# Editing a nanobody against a DUF306 domain-containing protein

The target is a DUF306 domain-containing protein from Alphaproteobacteria: MQATRGSIQFLGRLSGAGELACDGEPMGHATFEIDGFRARTGEVVGSGEIRMTPAELDRAFGRTNLTLTTDEGRVLAVRFSGKRHNASENAAHADITGDLPAAKHWRR

The starting binder is a nanobody, with both chains numbered sequentially rather than by an antibody scheme: QVQLVESGGGLVQAGGTLKLSCAASGSTDDIYKMAWYRQAPGKQRELVASIFSDGYTLYADSVKGRFTISKDNAENTLYLRMNSLKPEDTAVYYCKAFTLLGLRSTSYWGQGTQVTVSS

Modelled complex:
Amino acid sequence: MQATRGSIQFLGRLSGAGELACDGEPMGHATFEIDGFRARTGEVVGSGEIRMTPAELDRAFGRTNLTLTTDEGRVLAVRFSGKRHNASENAAHADITGDLPAAKHWRR
Amino acid sequence: QVQLVESGGGLVQAGGTLKLSCAASGSTDDIYKMAWYRQAPGKQRELVASIFSDGYTLYADSVKGRFTISKDNAENTLYLRMNSLKPEDTAVYYCKAFTLLGLRSTSYWGQGTQVTVSS
């Protein structure tokens, strides 16, 4: 770790499929590609894209208390961020706000 | 608070080469990833290539071996060198920057630059 202080390090990618819910209300089936990073402070953070039908994304975008339960049984806390490019797109940018794998468990 | 200005698009014959640039300004120290996307009429905007702050790169299968993404960190400029261009590469190309401030991420788009590949 001789890189410049404050560098953000890419750890790897978590991808797959699962079910998105808001406070237990089903929002729909999703696929995802989440990039894991070590933040400047050393914390593991995750962000990436979640893909659903455009209608499902419209229902889910802007909601709080979203969870993504992966087919492998992992439950991720999710927050959509940024702006949707347009309403016909099937992908939206998201942060993973909880329950990320520890740094050593990421794969490139 | 990141601004992106793309350049380098234009008309090129099939088999030709083009180099796109995207100058980033503003809060560029918070950028953890930059990418090129493209959108042809009637299609979804698709990822072309990404480069992460540590230099790792990813490419869409359709451009692998023909396109090269790179970044000049001193100039905060993202590049896409496109070789062996095909008519199906015709699209508006967009630069996208992804920022992470603390634990919150967001992203910024450029306005796009048109690439047209004639047969």
């Amino acid at each position: 770790m001789q890189a410049t202080r404050g560098s953000i390090q890419f750890l790897g990618r978590l991808s797959g499929a699962g079910e998105l819910a808001c406070d237990g209300e089903p929002m729909g089936h999703a696929t995802f590609e989440i990039d894991g990073f070590r933040a400047r402070t050393g914390e593991v953070v995750g962000s990436g894209e979640i893909r659903m039908t455009p209608a499902e994304l419209d229902r889910a975008f802007g909601r709080t208390n979203l969870t993504l339960t992966t087919d492998e049984g992992r439950v991720l806390a999710v927050r959509f961020s940024g702006k949707r490019h347009n309403a016909s797109e099937n992908a939206a940018h998201a942060d993973i706000t909880g329950d990320l794998p520890a740094a050593k468990h990421w794969r490139r | 608070q990141v601004q992106l200005v793309e350049s380098g698009g234009g008309l090129v014959q099939a088999g030709g080469t083009l180099k796109l640039s995207c100058a980033a300004s503003g809060s560029t120290d918070d950028i953890y990833k930059m990418a090129w996307y493209r959108q042809a009429p009637g299609k979804q905007r698709e990822l072309v290539a990404s480069i992460f702050s540590d230099g790792y790169t990813l490419y869409a299968d359709s451009v692998k071996g023909r396109f090269t993404i790179s970044k000049d960190n001193a100039e905060n400029t993202l590049y896409l060198r496109m070789n062996s261009l095909k008519p199906e590469d015709t699209a508006v190309y967009y630069c996208k920057a992804f920022t992470l401030l603390g634990l919150r991420s967001t992203s910024y788009w450029g306005q796009g630059t048109q690439v047209t590949v004639s047969s």

All structures and effects described here come from computation, and none was measured in an experiment.

1. The first variant carries K33R in CDR1, and predicted affinity stays about the same. The binder's Lys33 forms a salt bridge with the target's Asp35 while lying near the similarly charged Arg13. Arginine reproduces both the attraction and the unfavorable pairing, so either positive side chain seems to serve. The starting design remains the running best.

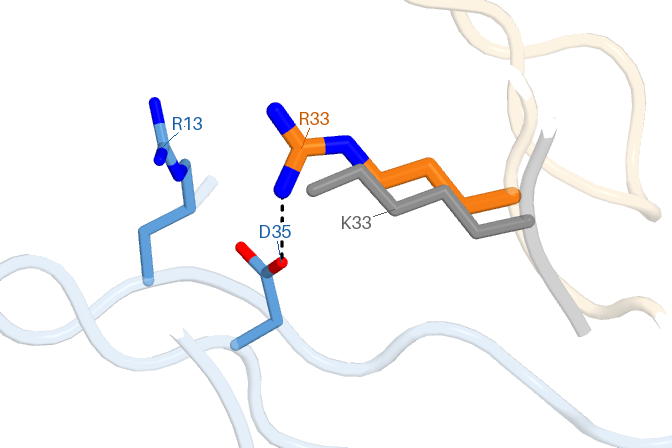
K33R beside the target's Arg13 and Asp35, with the old side chain in gray, the new one in orange and target residues in blue. Each close-up shows one of several predicted models, with close polar atoms joined by dashes; the text goes by what most predictions agree on, which may be fewer bonds.

2. S105F, in CDR3, gives a large predicted loss. The binder's Ser105 hydrogen-bonds to the target's His93 and Asp95, and its backbone bonds to Ser81 and Asp95. With phenylalanine, the complex can no longer be modelled reliably. A bulky ring with no hydroxyl probably cannot fit this close polar network, and serine stays.

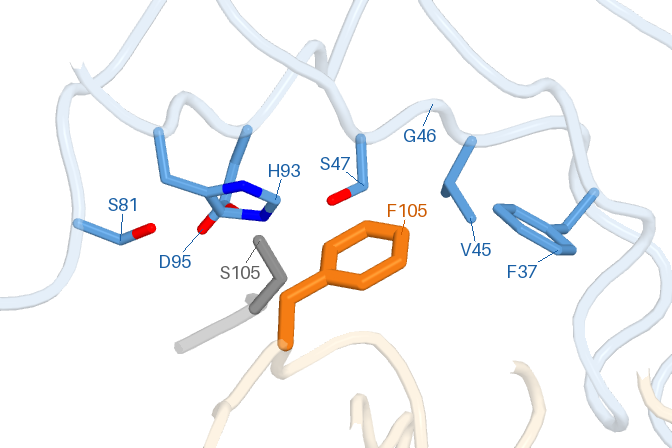
S105F with nearby target residues, including Ser47, Ser81, His93 and Asp95.

3. With S105N at the same position, the modelled interaction gets weaker. Asparagine keeps the backbone hydrogen bonds to the target's Ser81 and Asp95 and rests against Ser47 and Asp95, but serine's side-chain bonds to His93 and Asp95 disappear. Polarity alone seems insufficient, since the longer amide does not reproduce the bonds of a hydroxyl. The edit is dropped.

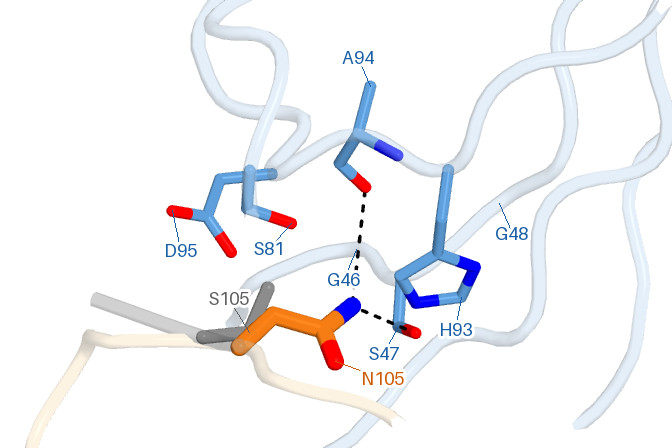
S105N among target residues including Ser47, Ser81, His93 and Asp95.

4. Back in CDR1, K33T makes predicted affinity decrease sharply. No dependable binding arrangement emerges, so the new contacts cannot be read. Threonine is short and uncharged and cannot replace lysine's salt bridge to the target's Asp35. Because arginine was tolerated, the likely requirement is a positive charge with enough reach. Lys33 is retained.

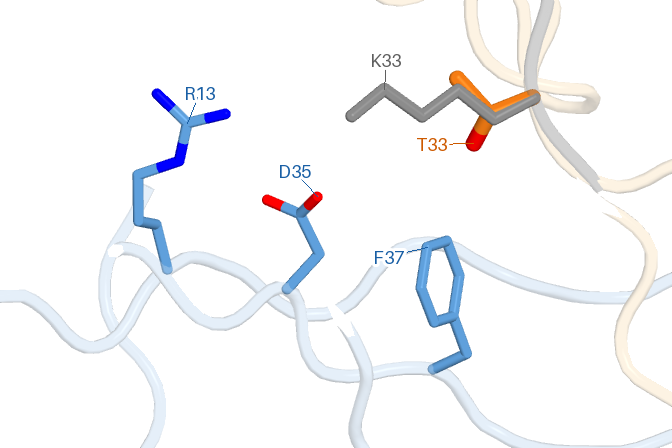
K33T laid onto the earlier design's pose, with the target's Arg13, Asp35 and Phe37.

5. The CDR3 edit L101V brings a predicted gain. Neither leucine nor valine makes lasting contact with the target here, and the differences appear elsewhere. The binder's Thr106 gains a hydrogen bond to the backbone of the target's Gly82, and its Lys33 is no longer close to Arg13. The shorter, branched side chain may help indirectly by changing how the loop settles. This variant becomes the running best.

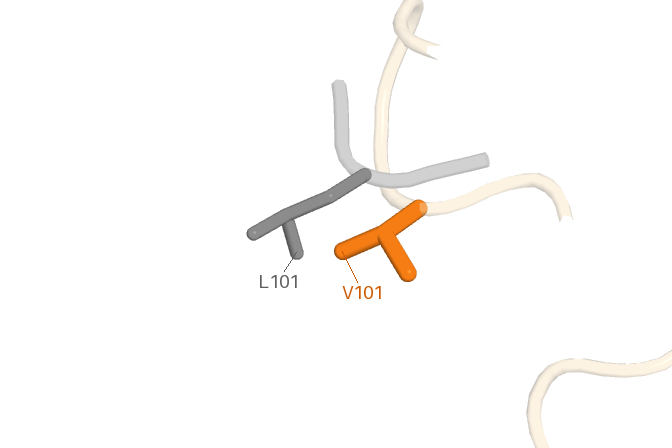
L101V, with no target residue close enough to be drawn.

6. Next door, G102I weakens the modelled interaction. The binder's Gly102 only grazes the target's Ile8, and isoleucine finds no consistent partner, while the binder's Lys33 again lies near Arg13. Glycine can adopt backbone shapes that are difficult for a branched residue, so the edit may strain CDR3 without adding useful contact. Gly102 stays.

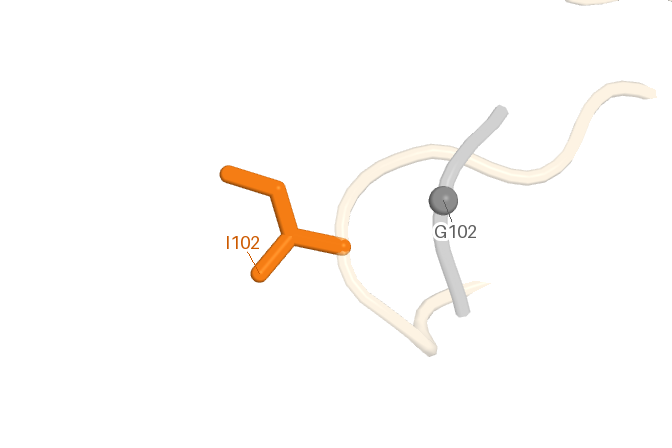
G102I, with no target residue near enough to appear.

7. F98K, also in CDR3, produces a large predicted loss. Phenylalanine lies against the target's His93, whereas lysine merely brushes Ser47, Ser81, His93 and Ala94. The binder's Lys96 gives up its salt bridge with Glu49 to contact His93, and its Ser105 loses hydrogen bonds to Ser81 and His93. A new bond from the binder's Trp109 to His85 does not compensate. Replacing a nonpolar surface with a charge appears to unsettle the neighborhood, and the edit is discarded.

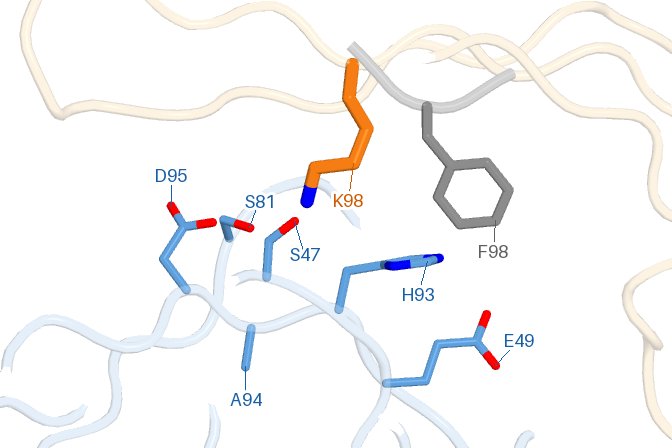
F98K with target residues including Ser47, Glu49, Ser81, His93 and Asp95.

8. Predicted affinity decreases with the CDR3 edit L103N. The binder's Leu103 sits against the target's Val45, a pairing of nonpolar side chains that shields both from water. Asparagine makes only glancing contact with Val45 and Glu43 and gains no hydrogen bond in return. The position seems to prefer a hydrophobic residue, so leucine is kept.

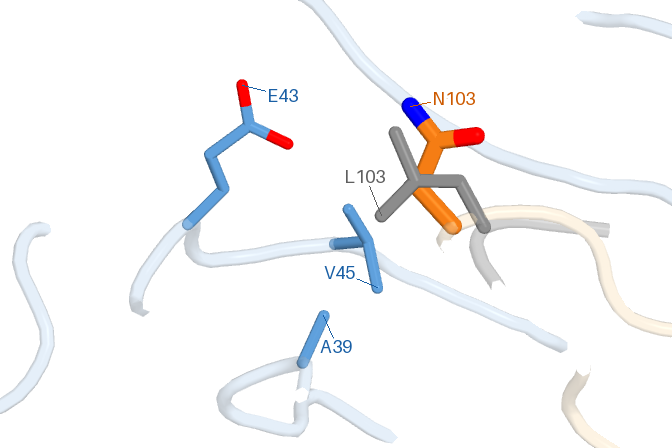
L103N near the target's Ala39, Glu43 and Val45.

9. In CDR2, L58N makes the modelled interaction stronger. Leucine presses against the target's Arg13, while asparagine scarcely reaches it. The binder's Asp54 recovers a hydrogen bond to the backbone of Phe10, although its Leu103 loses packing with Val45 and its Ser107 with His93. A small neutral amide may suit the surroundings of Arg13 better, but these mixed changes do not clearly explain the gain. The running best now carries L101V and L58N.

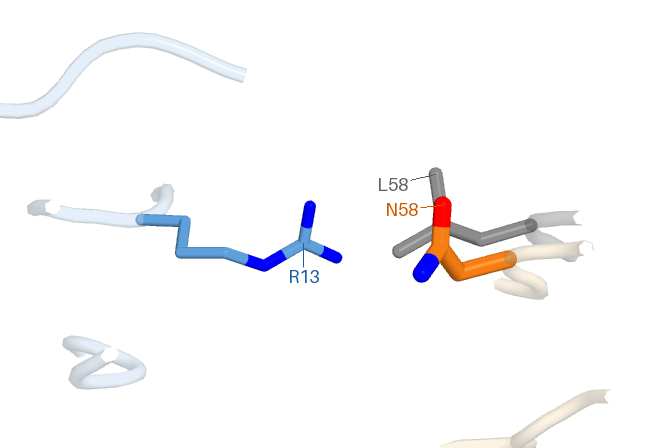
L58N beside the target's Arg13.

10. Y56D, also in CDR2, results in a predicted loss. The binder's Tyr56 packs against the target's Phe10 and Arg108. Aspartate still touches Phe10 and forms a salt bridge with Arg108, which looks attractive on paper. However, an aromatic ring offers a broad face to both neighbors, and a charge pair that competes with water may be worth less. Tyr56 is retained.

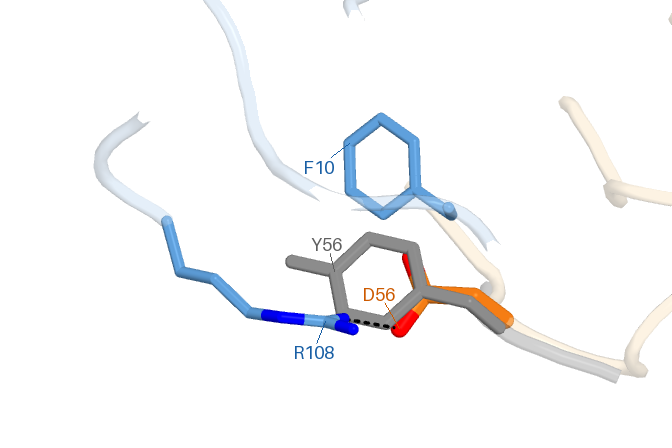
Y56D with the target's Phe10 and Arg108.

11. With S105T in CDR3, predicted affinity increases. In the running best, serine hydrogen-bonds to the target's Ser47, His93 and Asp95, with backbone bonds to Ser81 and Asp95. Threonine preserves all of these and adds packing against Ser47 and Asp95. Elsewhere, the binder's Leu100 meets Ala39 and its Trp109 meets His85, while its Arg45 loses a bond to His85. The extra methyl group probably fills space without displacing the hydroxyl, and S105T joins the running best.

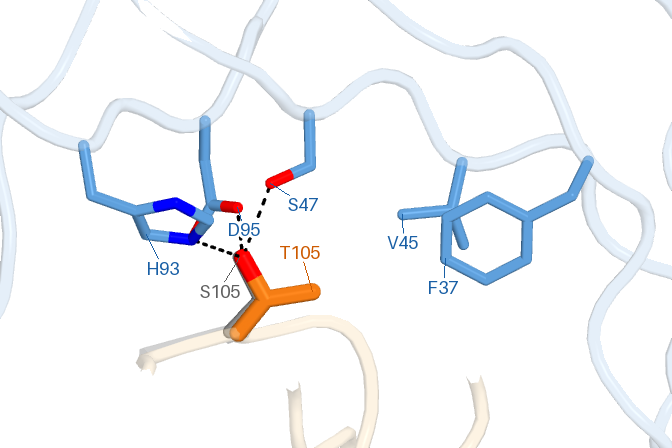
S105T among the target's Phe37, Val45, Ser47, His93 and Asp95.

12. The neighboring edit R104Y leaves the modelled interaction essentially unchanged. The binder's Arg104 packs against the target's Arg79 despite their shared positive charge. Tyrosine keeps the packing and removes the charge conflict, with no evident benefit. The repulsion may be mild, or relieving it may be offset by something the contacts do not reveal. Arg104 stays.

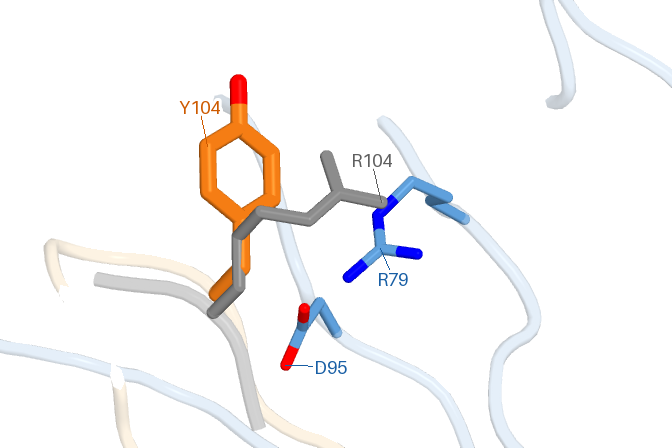
R104Y near the target's Arg79 and Asp95.

13. Returning to CDR2, N58E gives a predicted loss. Asparagine makes only slight contact with the target's Arg13, whereas glutamate forms a salt bridge with it, so the contacts alone do not explain the result. The cost of drawing charged groups out of water may outweigh their attraction. Both leucine and glutamate engage Arg13 more and fare worse than asparagine, which is kept.

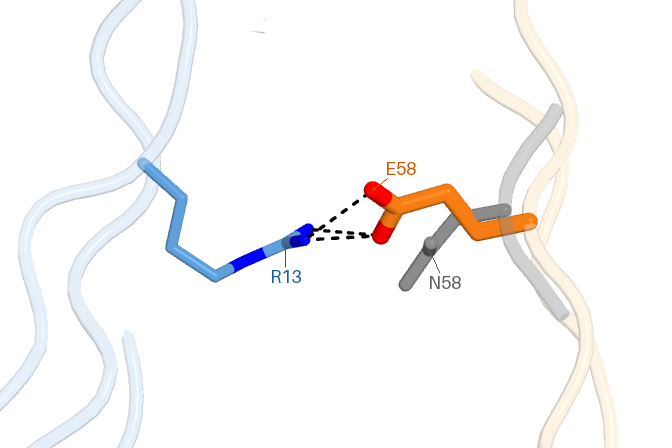
N58E beside the target's Arg13.

14. F98L in CDR3 has no clear effect on predicted affinity. Leucine lies against the target's His93, just as phenylalanine does. Set beside the lysine variant, this suggests that the position needs a sizeable nonpolar side chain, though not necessarily an aromatic one. The running best keeps Phe98.

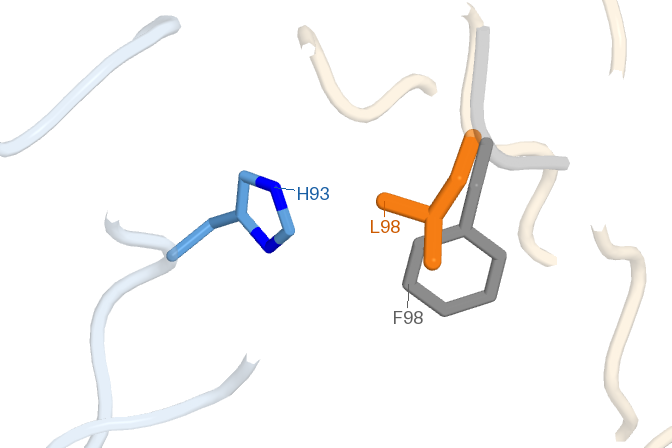
F98L next to the target's His93.

15. With K33E in CDR1, the modelled interaction gets much weaker. The salt bridge with the target's Asp35 gives way to a pairing of negative charges. Binder framework contacts suffer too, as Tyr37 loses its hydrogen bond to Glu49 and Gln44 its bond to the backbone of Ser88. Together with the arginine and threonine variants, this points to a need for positive charge here, and Lys33 remains.

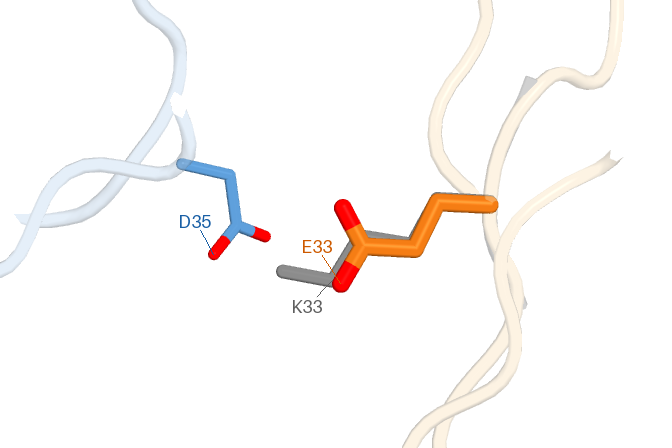
K33E with the target's Asp35.

16. Another CDR1 charge reversal, D29R, leaves predicted affinity about where it was. In the running best, Asp29 hardly contacts the target's Arg40, and the same is true of arginine. The binder's Arg45 regains its hydrogen bond to His85, without a noticeable overall gain. Charge probably matters little at such a peripheral position, and the edit is not carried forward.

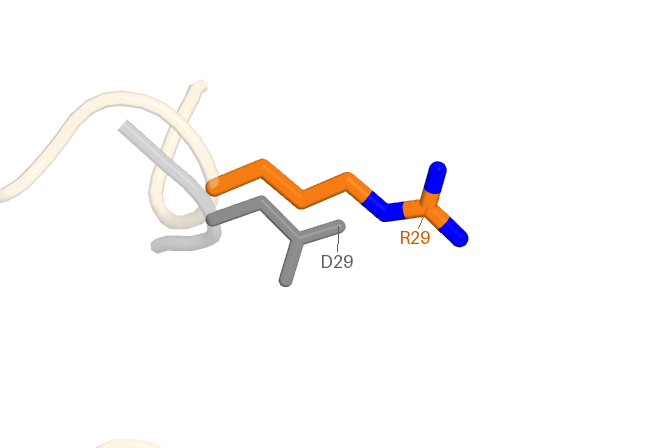
D29R, with no target residue close enough to be shown.

17. T105N, in CDR3, causes a large predicted loss. Threonine provides hydrogen bonds to the target's Ser47, His93 and Asp95 along with close packing, whereas the asparagine variant yields no trustworthy model of the complex. Asparagine also fared worse than serine earlier, which supports the inference that this site favors a hydroxyl on a short side chain. Thr105 stays.

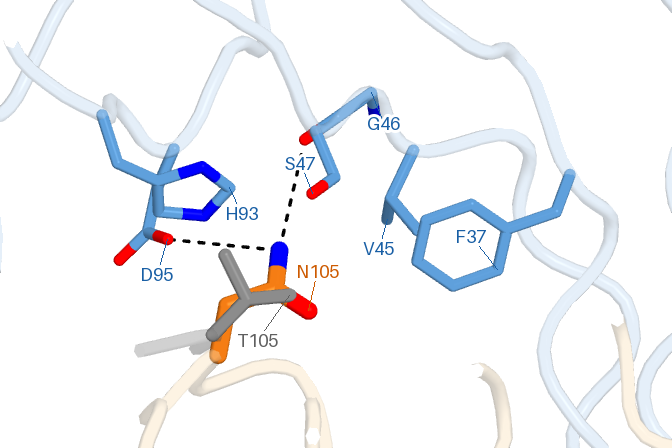
T105N with target residues including Ser47, His93 and Asp95.

18. Predicted affinity decreases steeply with F52Y in CDR2. The binder's Phe52 nestles against the target's Phe10, Asp35 and Phe37. Tyrosine keeps the contacts with Phe10 and Asp35 and adds a hydrogen bond to Asp35, but loses the packing with Phe37. Making room for the hydroxyl may pull the ring out of its aromatic surroundings, at a cost the new bond cannot repay. Phe52 is retained.

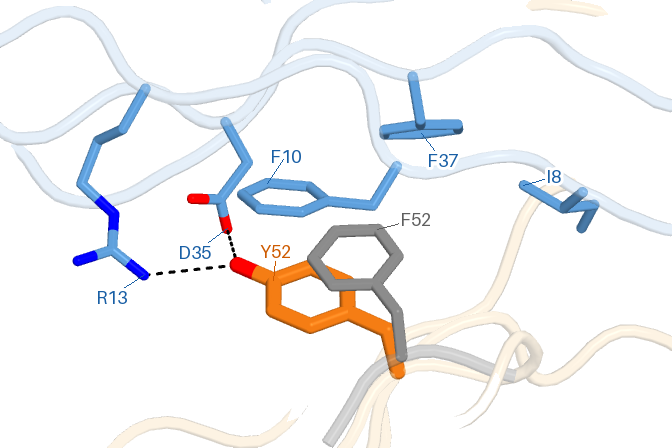
F52Y among the target's Ile8, Phe10, Arg13, Asp35 and Phe37.

The best design overall combines L58N, L101V and S105T. It shows a large predicted gain over the start, and its interface is modelled with confidence.

Its sequence is: QVQLVESGGGLVQAGGTLKLSCAASGSTDDIYKMAWYRQAPGKQRELVASIFSDGYTNYADSVKGRFTISKDNAENTLYLRMNSLKPEDTAVYYCKAFTLVGLRTTSYWGQGTQVTVSS

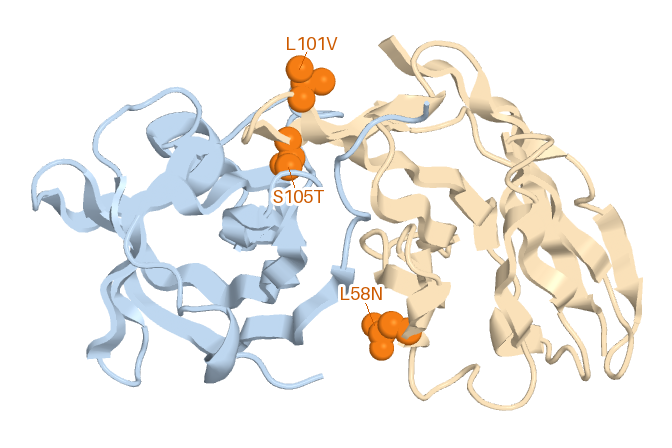
The whole final complex, with the target in pale blue, the binder in pale orange and the side chains that differ from the start as orange spheres.

Against this target, the predictions favor a binder that grips the strands through both nonpolar packing and well-placed polar groups. In CDR3, position 105 wants a small hydroxyl-bearing residue, preferably threonine, to bond with the target's Ser47, His93 and Asp95. Position 98 needs a nonpolar side chain, phenylalanine or leucine, against His93, and position 103 prefers leucine to asparagine near Glu43 and Val45. Valine at 101 and glycine at 102 are favored, perhaps for the shape they give the loop.

In CDR1 and CDR2, the predictions favor a positive side chain at 33 facing the target's Asp35, phenylalanine at 52 against Phe10 and Phe37, tyrosine at 56 against Phe10 and Arg108, and a small neutral amide at 58 near Arg13. The final model also pairs the binder's Tyr32 with Ile8 and Phe37, its Tyr37 and Lys96 with Glu49, and its Gln44 with the loop at Ser88 and Asn90, although these positions were not edited. Positions 29 and 104 tolerate the changes tried.

The predictions argue against a ring or an amide at 105, removing or reversing the charge at 33, lysine at 98 and an added hydroxyl at 52. They also discourage adding acidic residues simply because a target arginine is nearby: at both 56 and 58 the salt bridge forms, yet predicted affinity decreases.